Target: holo-[acyl-carrier-protein] synthase from bacteria.

Target sequence: MVVGVGIDICENDRISEMLGKYKERFLNRVFTPEEVSYCLKKKDPIPHLAARFAVKEAFIKALGMRRDLTISYRDVGLKGSEGKKDIHVTGKLAEMLETKTVSSVHFSISHARDYSNACVILERG

Starting nanobody, numbered sequentially along the chain: QVQLQESGGGLVQPGGSLRLSCAASGTIDPRNDLGWYRQAPGKERELVASISSVDLTNYAESVEGRFTISRDNVKNTLYLQMNSLKPEDTAMYYCRDENTGSWGQGTQVTVSS

Folding the sequences together gives this model.
């Protein structure tokens, strides 16, 4: 049974601007070390960072919660290589999955020239 | 369209405190970057403080350590806590949604004895 659906579209330029303005502070606030390492190896890291940001936003929307200061974007992220990426959830977000009895988390990402997007589906049973 | 409305300005003695609020009459996307700006008579409008969609903050050097930007995503409200106010903080203060470019109409802060 689907208990949550979230979608997010992220402008690649928003990520570029935040990285320019806040540099390592932005990377360390939003992304896991594994996500940073993976994305920075790319010729153009921006769409890859934007896609992961979109995953985090879509996940939060799927939970039906408002973003607040106690929620860490690093508590949800992608792990793995091209074609075998998995979504990993820790911390307070993992606790919320248990509270909602979520058994499976599904996602998809896509890139365009100027945008990256993600969809997240939360399932029970 | 979202309309931004500042409040909380007024007359205060040097060393005093004020808390400015910026409320939306419509829905502000809680993921937007938001900022406080000020304009003193005869000067250009300048950034005072900003808060990113991920709650990273920046402050103008002249206000760092004295002012604190924050927001309440439940109330859809942006705040500026101003402590240790100085006469040079006298200005019209504006909030801005950095993603849409929308401005509020401003609230006056006057610091004098």
């Amino acid at each position: 049974m689907v208990v949550g659906v979230g979608i997010d579209i992220c402008e690649n330029d928003r990520i570029s601007e935040m990285l320019g303005k806040y540099k390592e502070r932005f990377l360390n606030r939003v992304f896991t070390p594994e996500e940073v390492s993976y994305c920075l190896k790319k010729k153009d890291p921006i769409p890859h960072l934007a896609a992961r940001f979109a995953v985090k936003e879509a996940f939060i929307k799927a939970l039906g919660m408002r973003r607040d200061l106690t929620i860490s974007y690093r508590d949800v992220g992608l792990k793995g290589s091209e074609g075998k990426k998995d979504i990993h959830v820790t911390g307070k977000l993992a606790e919320m999955l248990e509270t909602k009895t979520v058994s499976s988390v599904h996602f998809s990402i896509s890139h365009a020239r100027d945008y990256s997007n993600a969809c997240v589906i939360l399932e029970r049973g | 369209q979202v309309q931004l409305q500042e409040s909380g300005g007024g007359l205060v003695q040097p060393g005093g405190s004020l808390r400015l609020s910026c409320a939306a009459s419509g829905t502000i996307d809680p993921r937007n970057d938001l900022g406080w700006y000020r304009q003193a008579p005869g000067k250009e409008r300048e950034l005072v403080a900003s808060i990113s969609s991920v709650d990273l903050t920046n402050y103008a050097e002249s206000v760092e350590g004295r002012f604190t930007i924050s927001r309440d995503n439940v109330k859809n409200t942006l705040y500026l806590q101003m402590n240790s106010l100085k006469p040079e903080d006298t200005a019209m203060y504006y909030c801005r949604d950095e993603n849409t470019g929308s401005w509020g109409q401003g609230t006056q802060v006057t610091v004098s004895s």

All structures and outcomes were computed, and none was measured by experiment.

## Variant 1: D33I

Binder D33, in CDR1, had no steady contact with the target. Judged against the starting design, which served as the parent, D33I diminished predicted binding. The variant could not be placed reliably on the target, and the contacts offered no explanation.

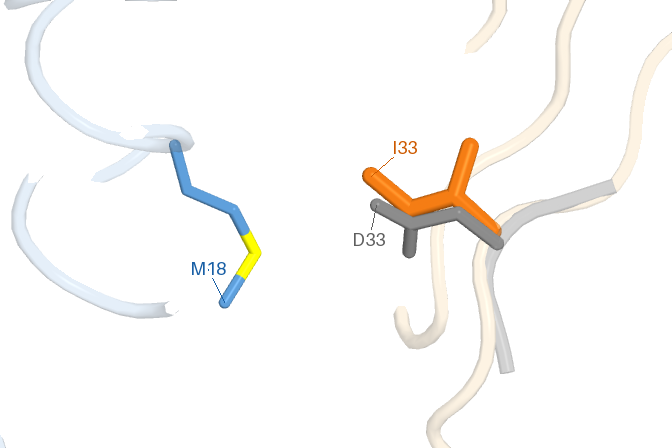
D33I overlaid on the parent pose near target M18, with the old side chain gray, the new one orange and target residues blue. Here and below, any dashes link polar atoms that lie close in one sampled model; the description keeps to bonds found in a majority of the models.

## Variant 2: S50Y

Binder S50, in CDR2, only grazed target K21 and Y22. S50Y appeared to hurt predicted binding. No dependable binding mode emerged, possibly because a large ring did not fit beside these helical residues.

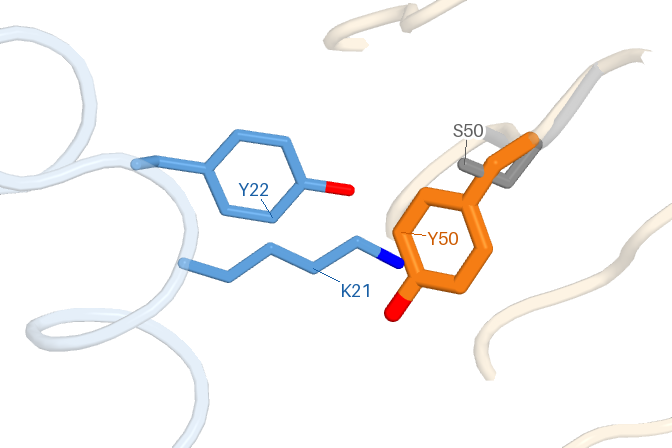
S50Y overlaid on the parent pose near target K21 and Y22.

## Variant 3: D55F/L56Q

In CDR2, D55 lay at the edge of target R29 and L69, while L56 packed against target Y22, R25, F26 and R29. For predicted binding, D55F/L56Q was detrimental. Its placement was uncertain. Removing an acid near arginine and putting a polar amide against aromatic rings could each have contributed.

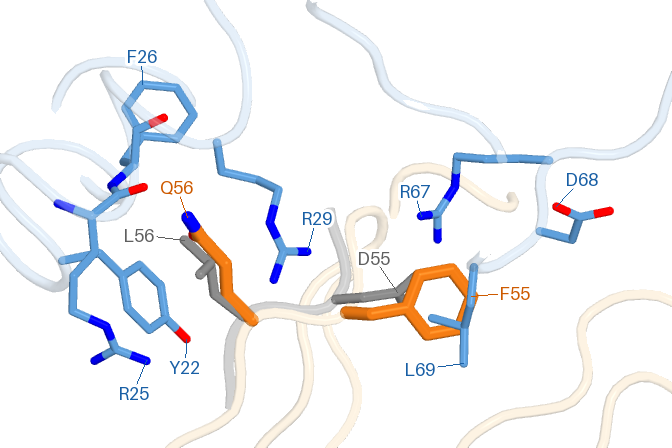
D55F/L56Q overlaid on the parent pose near target Y22, R25, F26, R29 and L69.

## Variant 4: L56P

Binder L56, which rested on target Y22, R25, F26 and R29, was next replaced alone. Variant L56P showed a loss of predicted affinity. The complex was poorly defined. Proline probably lacked leucine's reach into this patch and may have distorted CDR2.

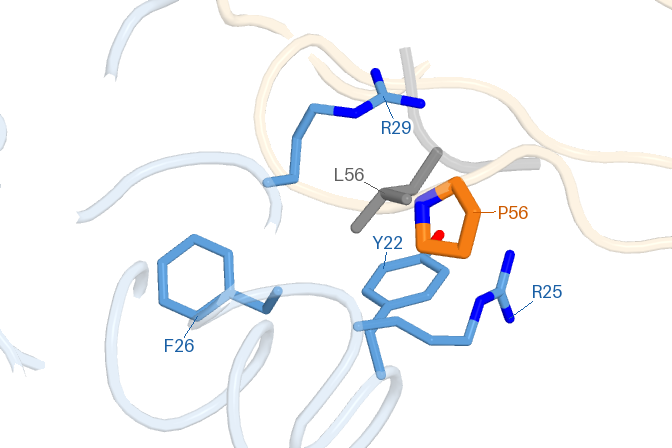
L56P overlaid on the parent pose near target Y22, R25, F26 and R29.

## Variant 5: S53K/L56V/T57M

Binder S53 hydrogen-bonded to target R14, L56 occupied the Y22/F26 patch, and the backbone of T57 bonded to target R25. Relative to the parent, S53K/L56V/T57M conferred weaker predicted binding. No reliable arrangement was found. Lysine may have been repelled by R14, or valine may have underfilled the patch, but the effects were not separated.

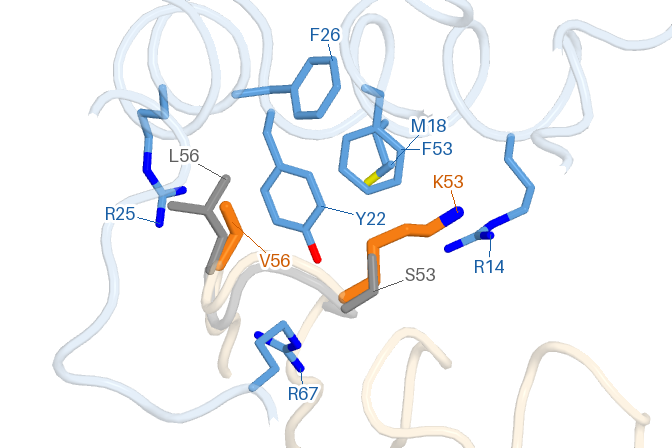
S53K and L56V overlaid on the parent pose near target R14, M18, Y22 and F26.

## Variant 6: S50W/L56D

Binder S50 brushed target K21 and Y22, and L56 packed on the adjoining patch. S50W/L56D seemed to impair modelled binding. Its position on the target was unresolved. Tryptophan may have crowded the helix, and aspartate would have suited the nonpolar contacts of leucine poorly.

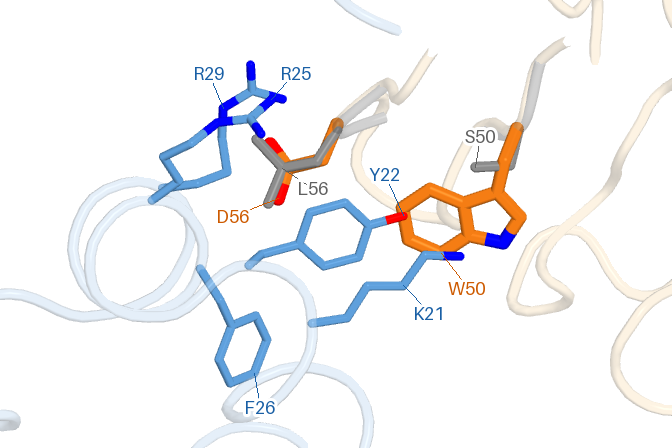
S50W/L56D overlaid on the parent pose near target K21, Y22, R25 and F26.

## Variant 7: P30L/S50N/L56F

P30 in CDR1 lightly touched target R67, S50 skirted K21 and Y22, and L56 lay against Y22, R25, F26 and R29. In terms of predicted binding, P30L/S50N/L56F was unfavorable. Its contacts could not be assigned with confidence, nor the loss traced to one replacement.

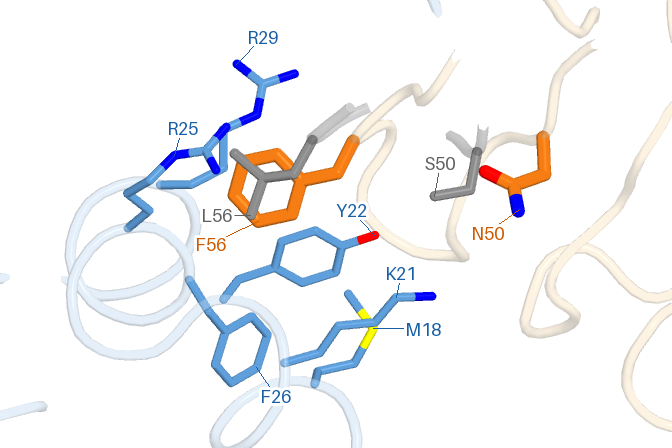
S50N and L56F near target K21, Y22, R25 and F26.

## Variant 8: V54P/N58D

In CDR2, V54 packed against target R29, V30, F53 and Y73 and made a backbone hydrogen bond to R29, while N58 hydrogen-bonded to target R25. Variant V54P/N58D lost predicted affinity. No trustworthy pose resulted. Proline may have disturbed the backbone geometry and packing at position 54, although it was not tested alone.

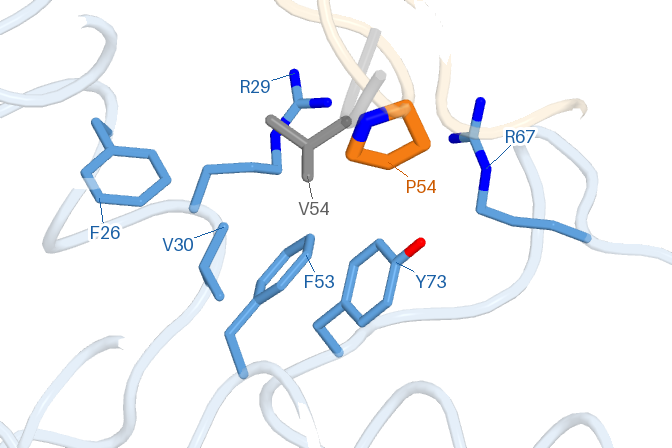
V54P overlaid on the parent pose near target R29, V30, F53 and Y73.

## Variant 9: L56F

Binder L56, seated among target Y22, R25, F26 and R29, was exchanged for phenylalanine alone. Against the parent, L56F reduced predicted binding. The binding mode was again uncertain. Hydrophobicity apparently did not suffice here, and the rigid ring may have been too large.

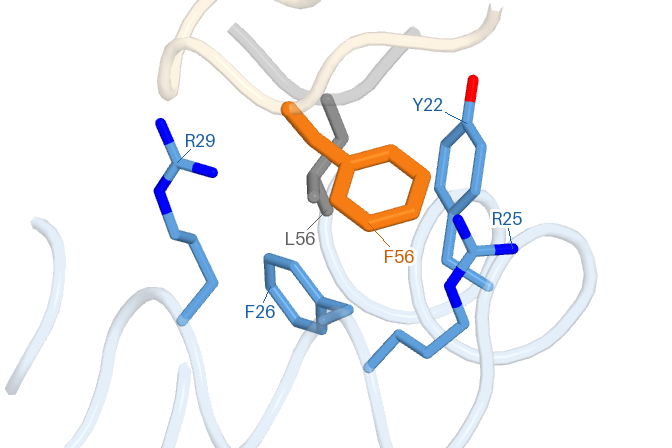
L56F near target Y22, R25, F26 and R29.

## Variant 10: S53F

Binder S53, in CDR2, formed a hydrogen bond with target R14. S53F appeared to help predicted binding and became the parent. The new ring packed against target R14, M18 and F53, and its backbone bonded to target R67. Binder S52 also gained packing on M18, and V54 on F26. Phenylalanine probably filled a largely nonpolar space that serine had left open.

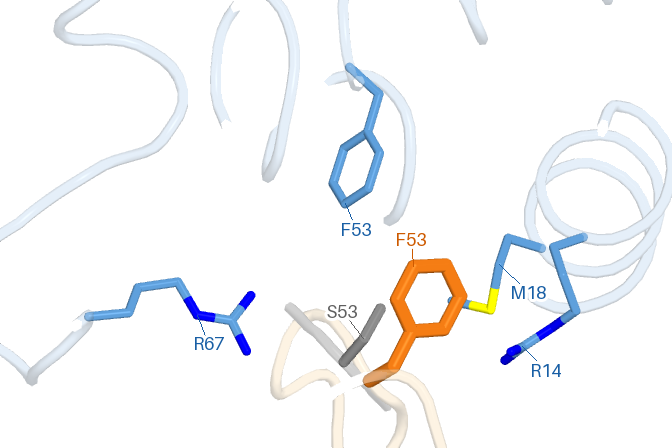
S53F near target R14, M18, F53 and R67.

## Variant 11: D33I/N99R

In the new parent, D33 formed a salt bridge with target R14, which N99 in CDR3 only grazed. For predicted binding, D33I/N99R was highly beneficial, and both replacements were carried forward.

I33 packed against target E17, M18 and K21. R99 formed salt bridges with target E11 and D13 and lay against R14 despite their like charges. In CDR1, D29 took over the bridge to R14, and R31 gained packing on R14 and a bridge to target E57. Binder F53 lost its packing on R14, and V54 on F26. The gain plausibly came from better charge pairing together with nonpolar cover of the helix. Because D33I had been unfavorable in the starting design, its effect may have depended on S53F or N99R.

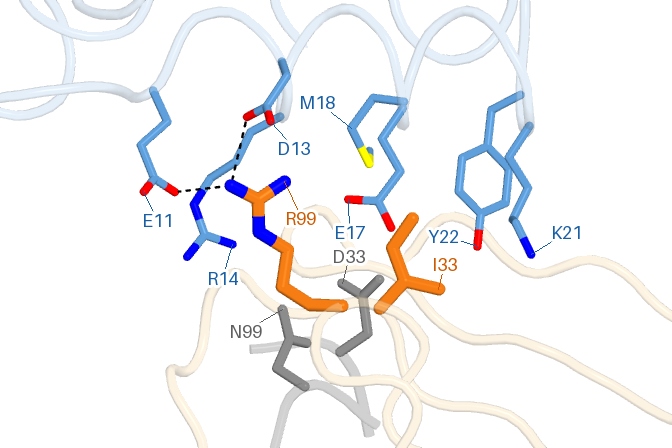
D33I/N99R near target E11, D13, R14, E17, M18 and K21.

## Variant 12: R31T/S52E/D55Y

Binder R31 formed salt bridges with target D8 and E57, hydrogen-bonded to the I9 backbone and to R14, and packed against R14, F53 and E57, close to the like-charged K61. Binder S52 rested on target M18 and Y22, and D55 paired with R67. Variant R31T/S52E/D55Y showed a large loss of predicted affinity. It could not be positioned reliably. Removing charge partners and placing glutamate against M18 were both plausible causes.

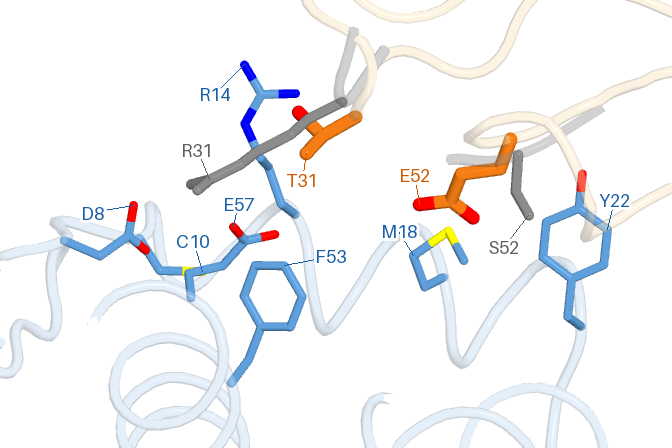
R31T and S52E overlaid on the parent pose near target D8, R14, M18, Y22 and E57.

## Variant 13: R99S

Binder R99 paired with target E11 and D13 and packed on R14. Compared with the parent, R99S weakened predicted binding, so arginine was retained. Serine hydrogen-bonded to target R14 and E17, and binder F53 regained its packing on R14. These contacts apparently did not compensate for the lost salt bridges, suggesting that the acidic patch favored a long, positive side chain.

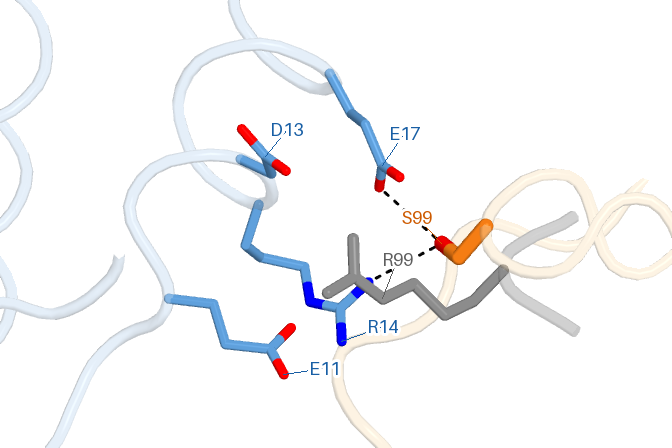
R99S near target E11, D13, R14 and E17.

## Variant 14: R31Y/S50I

Binder R31 bridged target D8 and E57 and bonded to the I9 backbone, while S50 now hydrogen-bonded to target Y22. R31Y/S50I seemed to hurt predicted binding severely. Tyrosine packed against target R14, F53, E57 and R67 and hydrogen-bonded to E57, but the salt bridges and the I9 bond disappeared. I50 merely brushed K21 and Y22. Aromatic packing and a regained backbone bond from binder F53 to R67 probably could not offset the polar contacts lost at both positions.

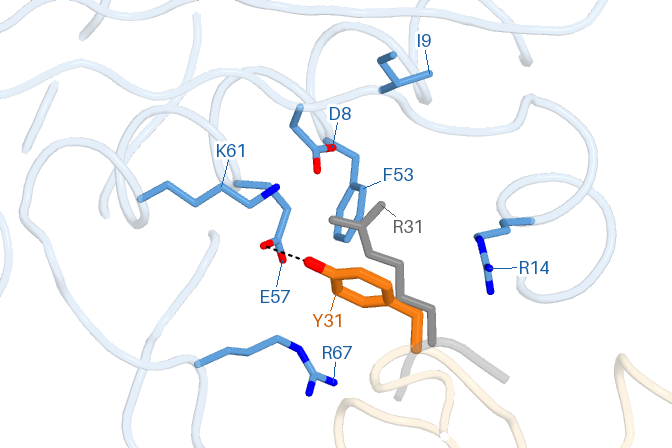
R31Y near target D8, I9, R14, F53, E57 and R67.

## Variant 15: T57D

Binder T57, in CDR2, held target R25 through a backbone hydrogen bond. For predicted binding, T57D was roughly neutral, and the parent was kept. Aspartate preserved that bond and added a salt bridge to R25, while the S52 backbone bonded to target Y22. The new charge pair may have gained little over contact with water.

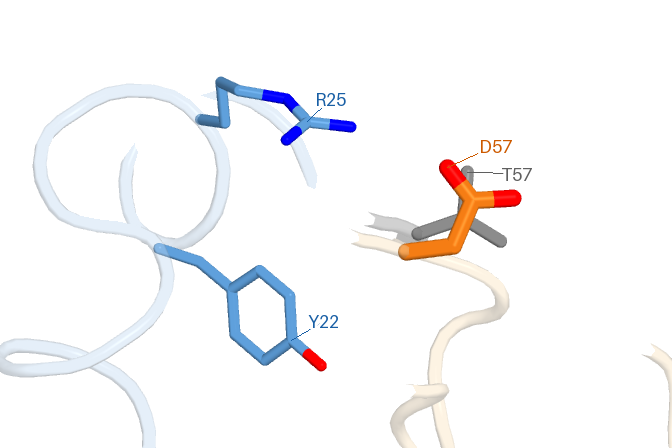
T57D near target Y22 and R25.

## Variant 16: R31V/N32Q

Binder R31 engaged target D8, I9, R14, F53 and E57, and its CDR1 neighbor N32 hydrogen-bonded to R14. Variant R31V/N32Q fell sharply in predicted affinity. Valine retained only the packing on target F53, and glutamine found no steady partner. The S50 bond to Y22 and the R99 bridge to D13 were also lost, although binder F53 gained packing on Y73. A short, uncharged residue at 31 probably could not engage the target's acids, but N32Q may have shared the cost.

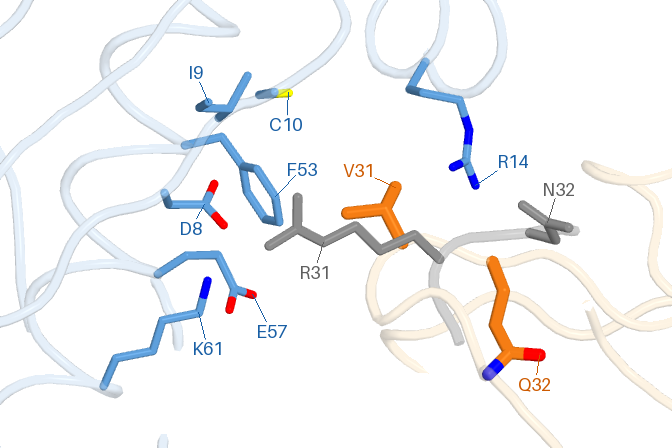
R31V/N32Q near target D8, I9, R14, F53 and E57.

## Variant 17: D55E/L56I/N58D

Binder D55 paired with target R67, and L56 packed against Y22, R25, F26 and R29. Binder N58 rested on Y22 and hydrogen-bonded to R25 and the K21 backbone. Judged against the parent, D55E/L56I/N58D improved predicted binding and was carried forward.

E55 bridged both R29 and R67, I56 kept leucine's packing partners, and D58 traded asparagine's contacts for a salt bridge with R25. V54 regained F26, whereas the R31 bridge to E57, the N32 bond to R14 and the I33 packing on E17 were lost. Better pairing with the target's arginines, with aliphatic packing preserved, may explain the gain, though no replacement was isolated.

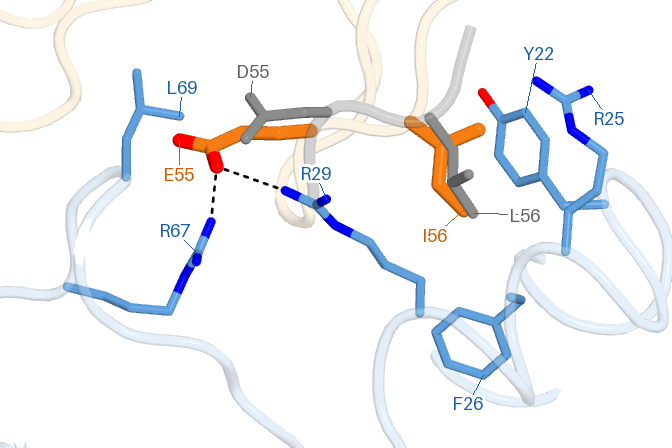
D55E and L56I near target Y22, R25, F26, R29 and R67.

## Final design and target preferences

The best design overall was D33I/S53F/D55E/L56I/N58D/N99R. Its predicted binding far exceeded that of the starting nanobody, and its interface was modelled with confidence.

Final sequence: QVQLQESGGGLVQPGGSLRLSCAASGTIDPRNILGWYRQAPGKERELVASISFVEITDYAESVEGRFTISRDNVKNTLYLQMNSLKPEDTAMYYCRDERTGSWGQGTQVTVSS

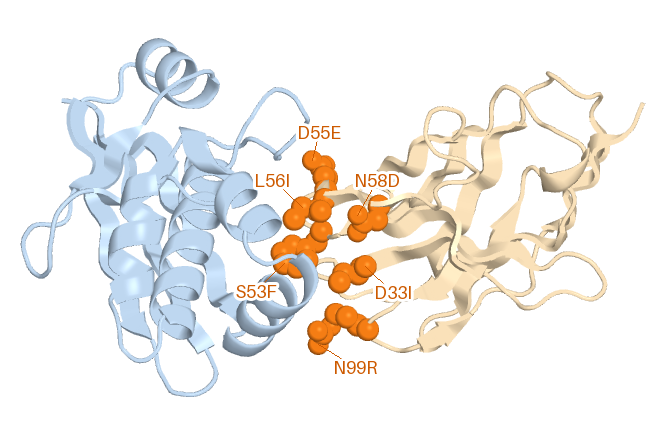
The final complex, with the target pale blue, the binder pale orange and side chains differing from the start as orange spheres.

The predictions favored a nonpolar center on the target's helices. Binder F53 supplied an aromatic ring against target M18 and F53, and I33 covered M18, K21 and Y22. The small S52 lay on M18 and Y22, while V54 packed against F26, R29, V30 and Y73. Position 56 suited leucine or isoleucine against the Y22/F26 patch.

Around this center, they favored complementary charges. Binder R31 reached target D8 and the I9 backbone, and R99 met the acidic stretch of E11, D13 and E17, pairing with E17 in the final model. Binder D29, E55 and D58 provided acids for target R14, R29/R67 and R25, respectively. Position 57 bound through its backbone and gained nothing clear from an added acid.

Single replacements argued against tyrosine at binder position 50, proline or phenylalanine at 56, and serine at 99. Combined replacements argued, less directly, against removing R31, introducing proline at 54, putting charges at 52 or 53, or placing aromatic residues at 55 or polar ones at 56.